Computed substitutions in a nanobody against a winged helix-turn-helix transcriptional regulator

The target is a winged helix-turn-helix transcriptional regulator from Planctomycetota, and the binder is a nanobody. Residues are numbered sequentially along each chain as shown.

Target sequence: MVKAPDSLLPTERLEEAALVMRVMAHPHRLRICELLLRERISVNEIAEHLGIPSNATSQHLGIMKAYGILGSEREGKTVYYRVISPQPAWVLACIRTHMPAQAGSAPSATGGSSLAPAGAAPPPTGG

Starting nanobody: EVQLVESGGGVVQPGGSLRLSCVASRIIVSFYRMAWYRQTPGNQRDWLATINPFGDLKYADSVKGRFTVSRDNAKNTVYLQMNSLRPEDTALYYCRDLGLQYWGQGTLVTVSS

The two are predicted to dock like this:
Amino acid sequence: MVKAPDSLLPTERLEEAALVMRVMAHPHRLRICELLLRERISVNEIAEHLGIPSNATSQHLGIMKAYGILGSEREGKTVYYRVISPQPAWVLACIRTHMPAQAGSAPSATGGSSLAPAGAAPPPTGG
Amino acid sequence: EVQLVESGGGVVQPGGSLRLSCVASRIIVSFYRMAWYRQTPGNQRDWLATINPFGDLKYADSVKGRFTVSRDNAKNTVYLQMNSLRPEDTALYYCRDLGLQYWGQGTLVTVSS
């Protein structure tokens, strides 16, 4: 077993990581991941947090879904997204550790903290 | 494939305590929202508590102040500390990964005198 190539990450692993990094290299997408890792919220609620229209929010969500970062499910007329890959938590933990907020502020989603354990609620579907 | 294995259930008297564990494999618990649920026969599963990757905790009103969720990243384990147990807490308790939506098989808690 050759040790020198084994000390380097496989190229496929680097390609996967680079793709996720490119998709996540947008402040709105980083905030979306932060919000969705805190709680279950709707597209409209995400758009309110971001301060942009719902259609622009949906475009970000769709891109992240297409790249396997988010999954989605429909509940009646509402679509909910969730983080389905480990990379957003990695990236956000790194940011929190190495780019900390100044005293008195944290790099967290406004309004996502206390009253809405939406993603923690019982499954909303009939199934 | 992802597995979540709950343990620590048993029979306890009212007012007693139990600590449930959920050991995960093929998923890192600190990267996802992780939750505890419980189910009584003939009813849907009720959400109890959530811990998110940032360490924020949320609780259902029915258990707030009595139950505590926590996580040990080195053991890849999520815990539910249950204090001041009541007969209505008798249920099958489940751990759930809220990202990939896997369920454990459950651990039974019976609170009776």

All structures here are computer models, and every verdict on binding is a prediction drawn from the modelled interface, not a measurement.

The first candidate carried L98T in CDR3 of the starting design. The binder's L98 made only a marginal contact with the target's R82, a strand residue. The substitution replaced a greasy side chain with a smaller one bearing a hydroxyl. Predicted binding was greatly reduced, and the starting design remained the running best. The model did not settle on a reliable placement for T98, so its contacts cannot be read. The slight contact made by L98 does not explain so large a predicted loss.

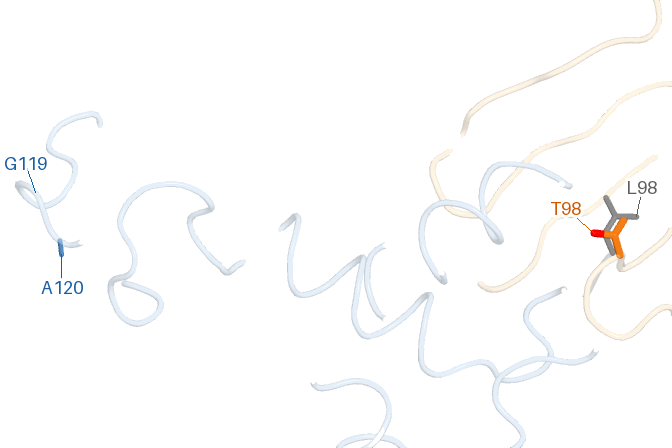
Close-up of L98T, with the old side chain in gray, the new one in orange and the target's G119 and A120 in blue. Here and below, any dashes link polar atoms that lie close in one sampled model; the discussion ignores those that don't recur across predictions.

The next candidate carried Q101L, also in CDR3. The binder's Q101 lay against the target's R82 and formed a hydrogen bond with it. Leucine is similar in size but cannot form a side-chain hydrogen bond. This candidate was expected to be a stronger binder and became the running best. L101 still rested against R82 without the hydrogen bond, in a somewhat shifted pose. One possible reason is that leucine gains from being covered at an interface without leaving a polar group poorly satisfied.

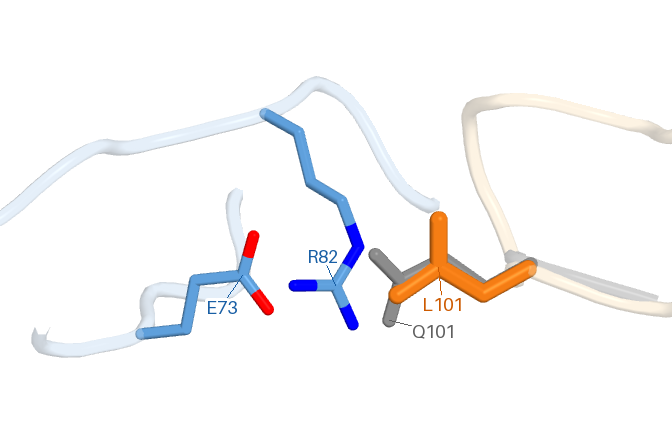
Close-up of Q101L with the target's E73 and R82.

G99R was then tested on the running best. The binder's G99 has no side chain, and its contribution was a hydrogen bond from its backbone to the target's R82. Arginine placed a long, positively charged side chain at this point in CDR3. The candidate was expected to be a far weaker binder, and the running best did not change. No dependable position was modelled for R99, so the fate of the backbone hydrogen bond is unknown. A likely difficulty is the introduction of positive charge beside R82, which is itself positively charged.

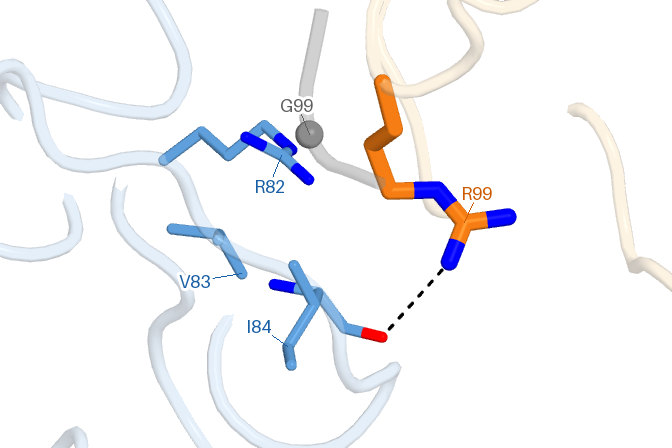
Close-up of G99R with the target's R82, V83 and I84.

In the following candidate, L101E replaced the leucine now present at position 101. L101 rested against the target's R82, and glutamate offered that arginine an opposite charge. Predicted binding was nonetheless much reduced, and L101 was retained. E101 did form a salt bridge with R82 and stayed packed against it, but it also came close to the target's E73, another negative charge. Elsewhere, the binder's K58 lost its salt bridge with the target's E39. Repulsion from E73 may have offset what the new salt bridge offered.

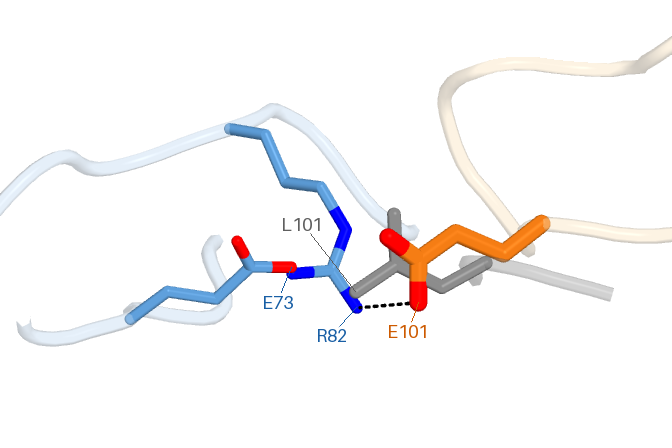
Close-up of L101E with the target's E73 and R82.

Attention moved to CDR1 with R33T. The binder's R33 lay against the target's L37, at a helix, and E39, in the loop that follows. Threonine is shorter and uncharged. The candidate was expected to be a far weaker binder, leaving the running best in place. T33 could not be placed with confidence, so no new contacts can be described. The loss of a positive charge near E39 is a plausible contributor.

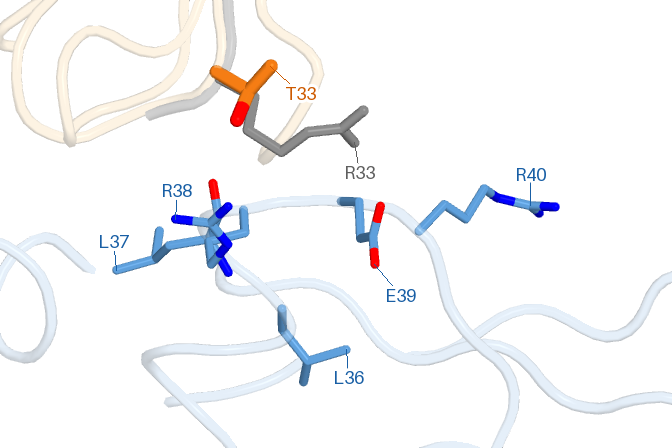
Close-up of R33T, laid onto the earlier design's pose, with the target's L36, L37, R38, E39 and R40.

Two substitutions were combined in the next candidate, F31Y/P53F. In CDR1, the binder's F31 packed against P86, A89 and W90 of a target helix. In CDR2, P53 touched the target's L37 and A89. The first substitution added a hydroxyl to an aromatic ring, while the second exchanged a compact ring for a large aromatic one. Predicted binding was improved, and the pair was carried forward. Y31 kept all of the contacts of F31 and gained a hydrogen bond to W90. F53 extended its packing to L92 and formed a backbone-to-backbone hydrogen bond with L37. The pose shifted, bringing the binder's Y32 against V83 and giving N52 a side-chain hydrogen bond to the backbone of R38, while F54 lost its contact with L92. Added aromatic surface and an added polar contact both suit these results, but the two substitutions were not separated, so neither can be credited alone.

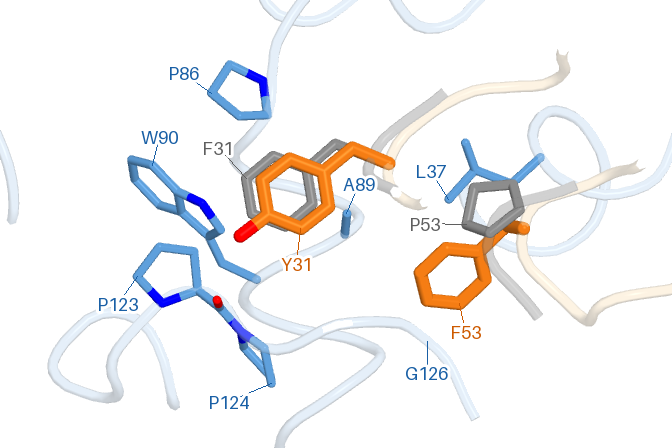
Close-up of F31Y/P53F with the target's L37, P86, A89 and W90 among the residues drawn.

Y31W/L98Y came next. The binder's Y31 packed against the target's P86, A89 and W90 and shared a hydrogen bond with W90, whereas L98 only grazed R82. Both substitutions introduced larger aromatic side chains, one in CDR1 and one in CDR3. The candidate was expected to be a far weaker binder, and the running best stood. Neither new residue had a trustworthy modelled position. Extra bulk may have been hard to accommodate, but the data do not show which substitution was responsible.

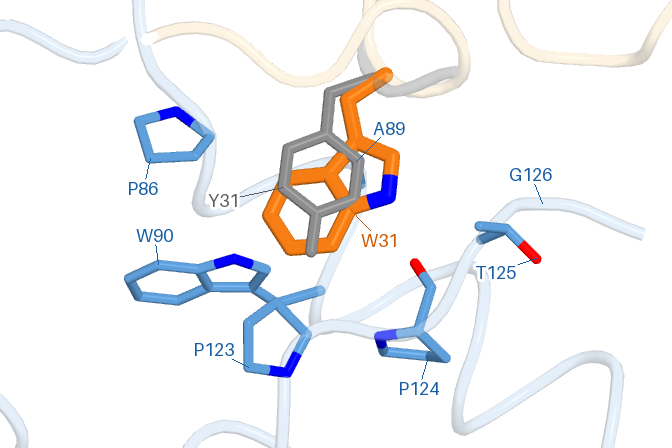
Close-up of Y31W, laid onto the earlier design's pose, with the target's P86, A89 and W90 among the residues drawn.

Another pair, R33W/N52E, spanned CDR1 and CDR2. The binder's R33 lay against the target's L37 and E39. N52 packed against R38 and formed a side-chain hydrogen bond to that residue's backbone. Tryptophan removed a positive charge near E39, while glutamate brought a negative one near R38. Predicted binding was greatly reduced, and neither substitution was kept. The model gave no reliable placement for either new side chain. Loss of the charge at position 33 may have contributed, though the effects of the two substitutions cannot be separated.

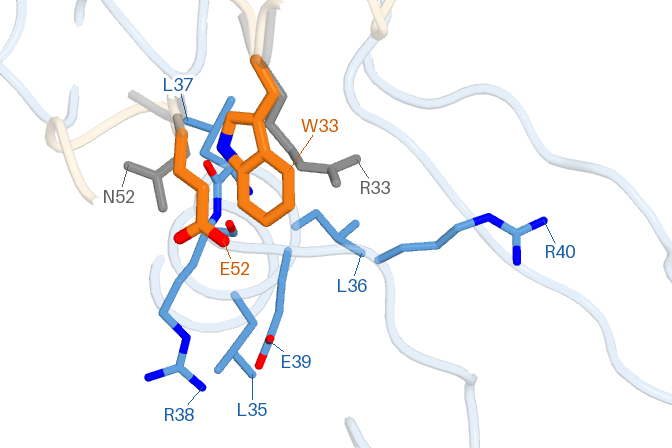
Close-up of R33W/N52E, laid onto the earlier design's pose, with the target's L37, R38, E39 and R40 among the residues drawn.

Position 98 was revisited with L98Q, which placed a polar side chain where the binder's leucine made its slight contact with the target's R82. The candidate was expected to be a weaker binder, and L98 was retained. Q98 still only skimmed R82. The pose shifted, and the binder's R33 gained a side-chain hydrogen bond to the backbone of the target's L36. The listed contacts therefore do not account for the predicted loss. They suggest only that the value of L98 lies somewhere other than in its direct reach to the target.

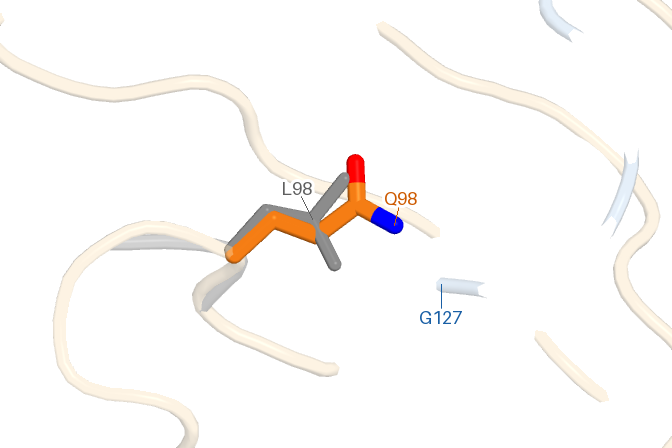
Close-up of L98Q, with the old binder laid onto the new pose and the target's G127 drawn.

D56Q altered CDR2. In the running best, the binder's D56 made a slight contact with the target's R38. Glutamine is longer and remains polar but lacks the negative charge of aspartate. Predicted binding was much reduced, and D56 stayed. Q56 made the same slight contact with R38, but the pose moved and the neighboring F54 no longer packed against L37. Loss of a negative charge close to R38 is a reasonable explanation, although the contacts alone do not prove it.

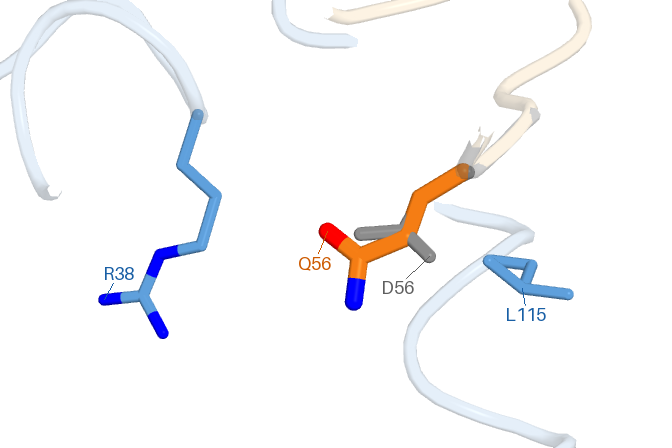
Close-up of D56Q, with the old binder laid onto the new pose and the target's R38 and L115 drawn.

The next candidate carried F53N. The binder's F53, also in CDR2, packed against the target's L37, A89 and L92 and shared a backbone-to-backbone hydrogen bond with L37. Asparagine is smaller and polar. The candidate was expected to be a far weaker binder, so F53 remained in the running best. N53 kept only its packing against L37. The backbone hydrogen bond was lost, and so was the contact between the binder's Y32 and the target's V83. The likely reason is that a small polar side chain cannot replace phenylalanine's hydrophobic surface against leucine and alanine.

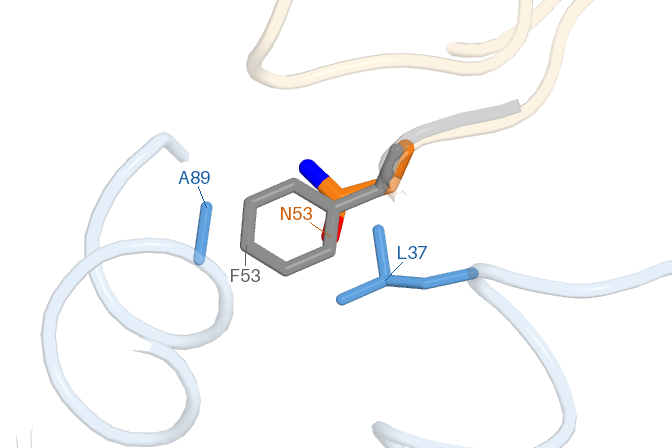
Close-up of F53N, with the old binder laid onto the new pose and the target's L37 and A89 drawn.

In CDR1, Y32A cut a large aromatic side chain back to a methyl group. The binder's Y32 had packed against the target's V83, I84 and S85, where a strand runs into a loop. Predicted binding was greatly reduced, and the tyrosine was kept. A32 made no lasting contact with the target. The pose also shifted: Y31 lost P86 but gained A93, and F54 lost L37. Alanine was probably too small to cover the surface that tyrosine had occupied.

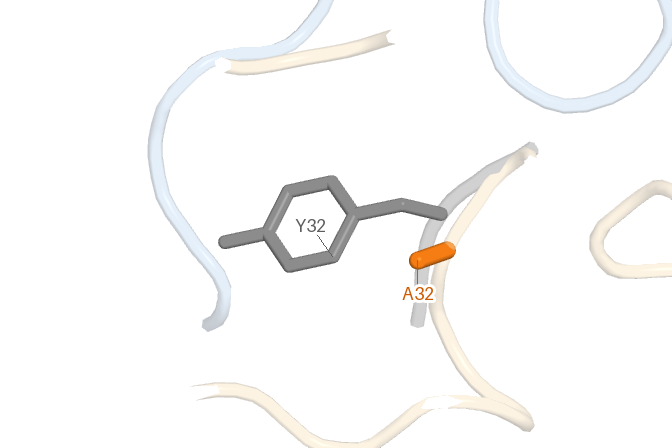
Close-up of Y32A, with the old binder laid onto the new pose and no target residue near enough to be drawn.

L100P changed the tip of CDR3. The binder's L100 packed against the target's I84. Proline is also largely hydrophobic, but its ring restricts the backbone. Predicted binding was improved, and L100P joined the running best. P100 kept the contact with I84, while the shifted pose gave Y32 a side-chain hydrogen bond to the backbone of S85. A stiffer loop that still presents a hydrophobic surface may have helped, though the contacts cannot confirm this.

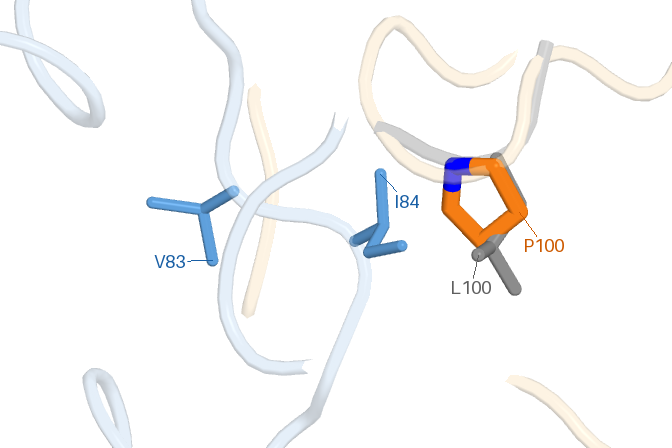
Close-up of L100P, with the old binder laid onto the new pose and the target's V83 and I84 drawn.

The following candidate joined R33Q in CDR1 to F54Y in CDR2. The binder's R33 now lay against the target's L37, E39 and R40, and F54 packed against E34, L37, R38 and R96. Glutamine removed a positive charge, while tyrosine added a hydroxyl. The candidate was expected to be a weaker binder, and the running best was unchanged. Q33 kept only E39. Y54 held all of the packing of F54 and added a side-chain hydrogen bond to the backbone of E34, while Y32 lost its hydrogen bond to S85. The reduced reach and lost charge at position 33 may explain the result, but the pair was not tested apart.

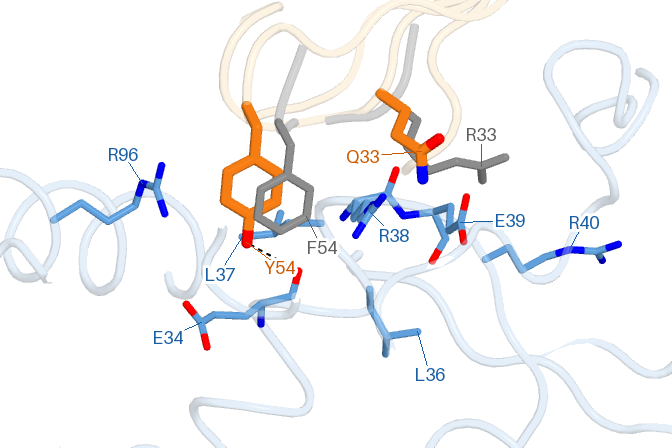
Close-up of R33Q/F54Y with the target's E34, L37, R38, E39, R40 and R96 among the residues drawn.

Y31L returned to CDR1. The binder's Y31 packed against the target's P86, A89 and W90 and hydrogen-bonded to W90. Leucine preserved hydrophobic character but had neither an aromatic ring nor a hydroxyl. Predicted binding was reduced, and Y31 was retained. L31 still packed against the same three residues, without the hydrogen bond. F53 gained A93, but Y32 lost both V83 and its hydrogen bond to S85, and R33 lost R40. The missing polar contact with W90 is one probable cause.

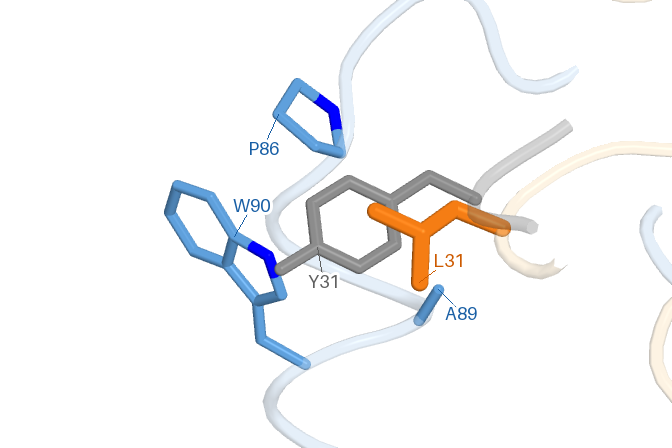
Close-up of Y31L with the target's P86, A89 and W90.

Y32W then tested a larger aromatic side chain at the neighboring position. The binder's Y32 packed against the target's V83, I84 and S85 and made a side-chain hydrogen bond to the backbone of S85. The candidate was expected to be a weaker binder, and tyrosine held its place. W32 kept the packing and added P86, but the hydrogen bond disappeared and the binder's P100 lost its contact with I84. The wider packing apparently did not make up for these losses, perhaps because tryptophan was too bulky here.

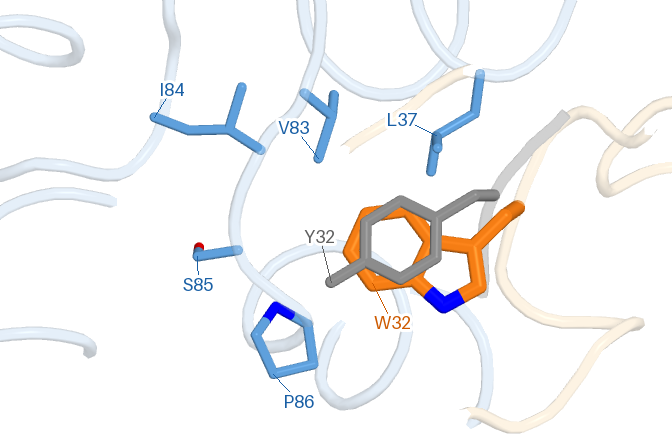
Close-up of Y32W with the target's L37, V83, I84, S85 and P86.

R33L placed a hydrophobic, uncharged side chain at position 33 of CDR1, where the binder's arginine lay against the target's L37, E39 and R40. Predicted binding was reduced, and R33 was kept. L33 still touched L37 and E39 and gained R38, but it lost R40, and Y32 lost its hydrogen bond to S85. Since much of the packing survived, the missing positive charge near E39 is a likely part of the explanation.

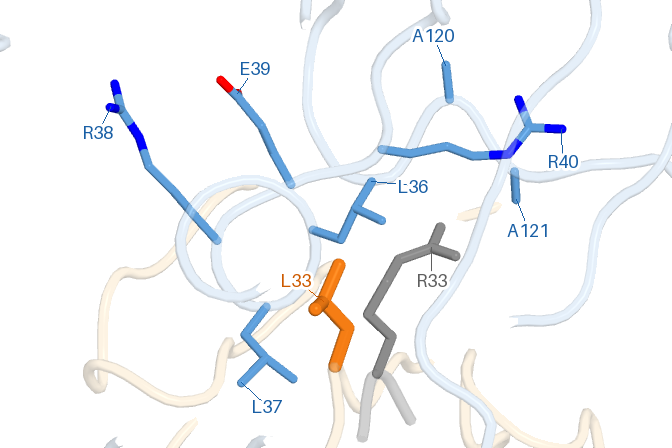
Close-up of R33L with the target's L37, R38, E39 and R40 among the residues drawn.

The best design overall was the running best carrying F31Y/P53F/L100P/Q101L, which was expected to be a far stronger binder than the starting nanobody.

Best nanobody: EVQLVESGGGVVQPGGSLRLSCVASRIIVSYYRMAWYRQTPGNQRDWLATINFFGDLKYADSVKGRFTVSRDNAKNTVYLQMNSLRPEDTALYYCRDLGPLYWGQGTLVTVSS

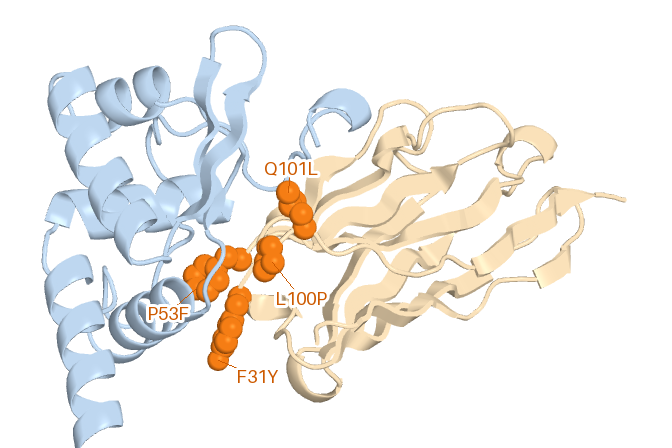
The whole complex, with the target in pale blue, the binder in pale orange and the side chains that differ from the starting design as orange spheres.

Taken together, the predictions favor a binder that covers the target's hydrophobic helix surfaces with aromatic side chains and matches the charges around them. In CDR1, position 31 favored tyrosine, which packs against P86, A89 and W90 and hydrogen-bonds to W90; leucine was predicted to be weaker. Position 32 also favored tyrosine, sized to lie against V83, I84 and S85. Alanine was too small, and tryptophan packed more widely but was still predicted to be weaker. At position 33, the predictions favored arginine near L37, E39 and R40. Every uncharged replacement accompanied a predicted loss, although tryptophan and glutamine were each tested alongside a second substitution.

In CDR2, a large hydrophobic side chain at position 53 suited L37, A89 and L92, and asparagine was a poor substitute. Phenylalanine at position 54 packed well against the surface around E34, L37, R38 and R96, but tyrosine there was never tested alone. Aspartate at position 56 was favored over glutamine, consistent with a preference for negative charge near R38. N52 bonded to the backbone of R38, but its own importance remains unresolved.

In CDR3, the predictions favored leucine at position 98 despite its slight contact, glycine at 99, proline at 100 beside I84, and leucine at 101 against R82. What to avoid is added positive charge next to R82, negative charge within reach of E73, and the loss of the arginine facing E39. A new hydrogen bond or salt bridge was not enough by itself: several candidates gained one and were still predicted to bind less well.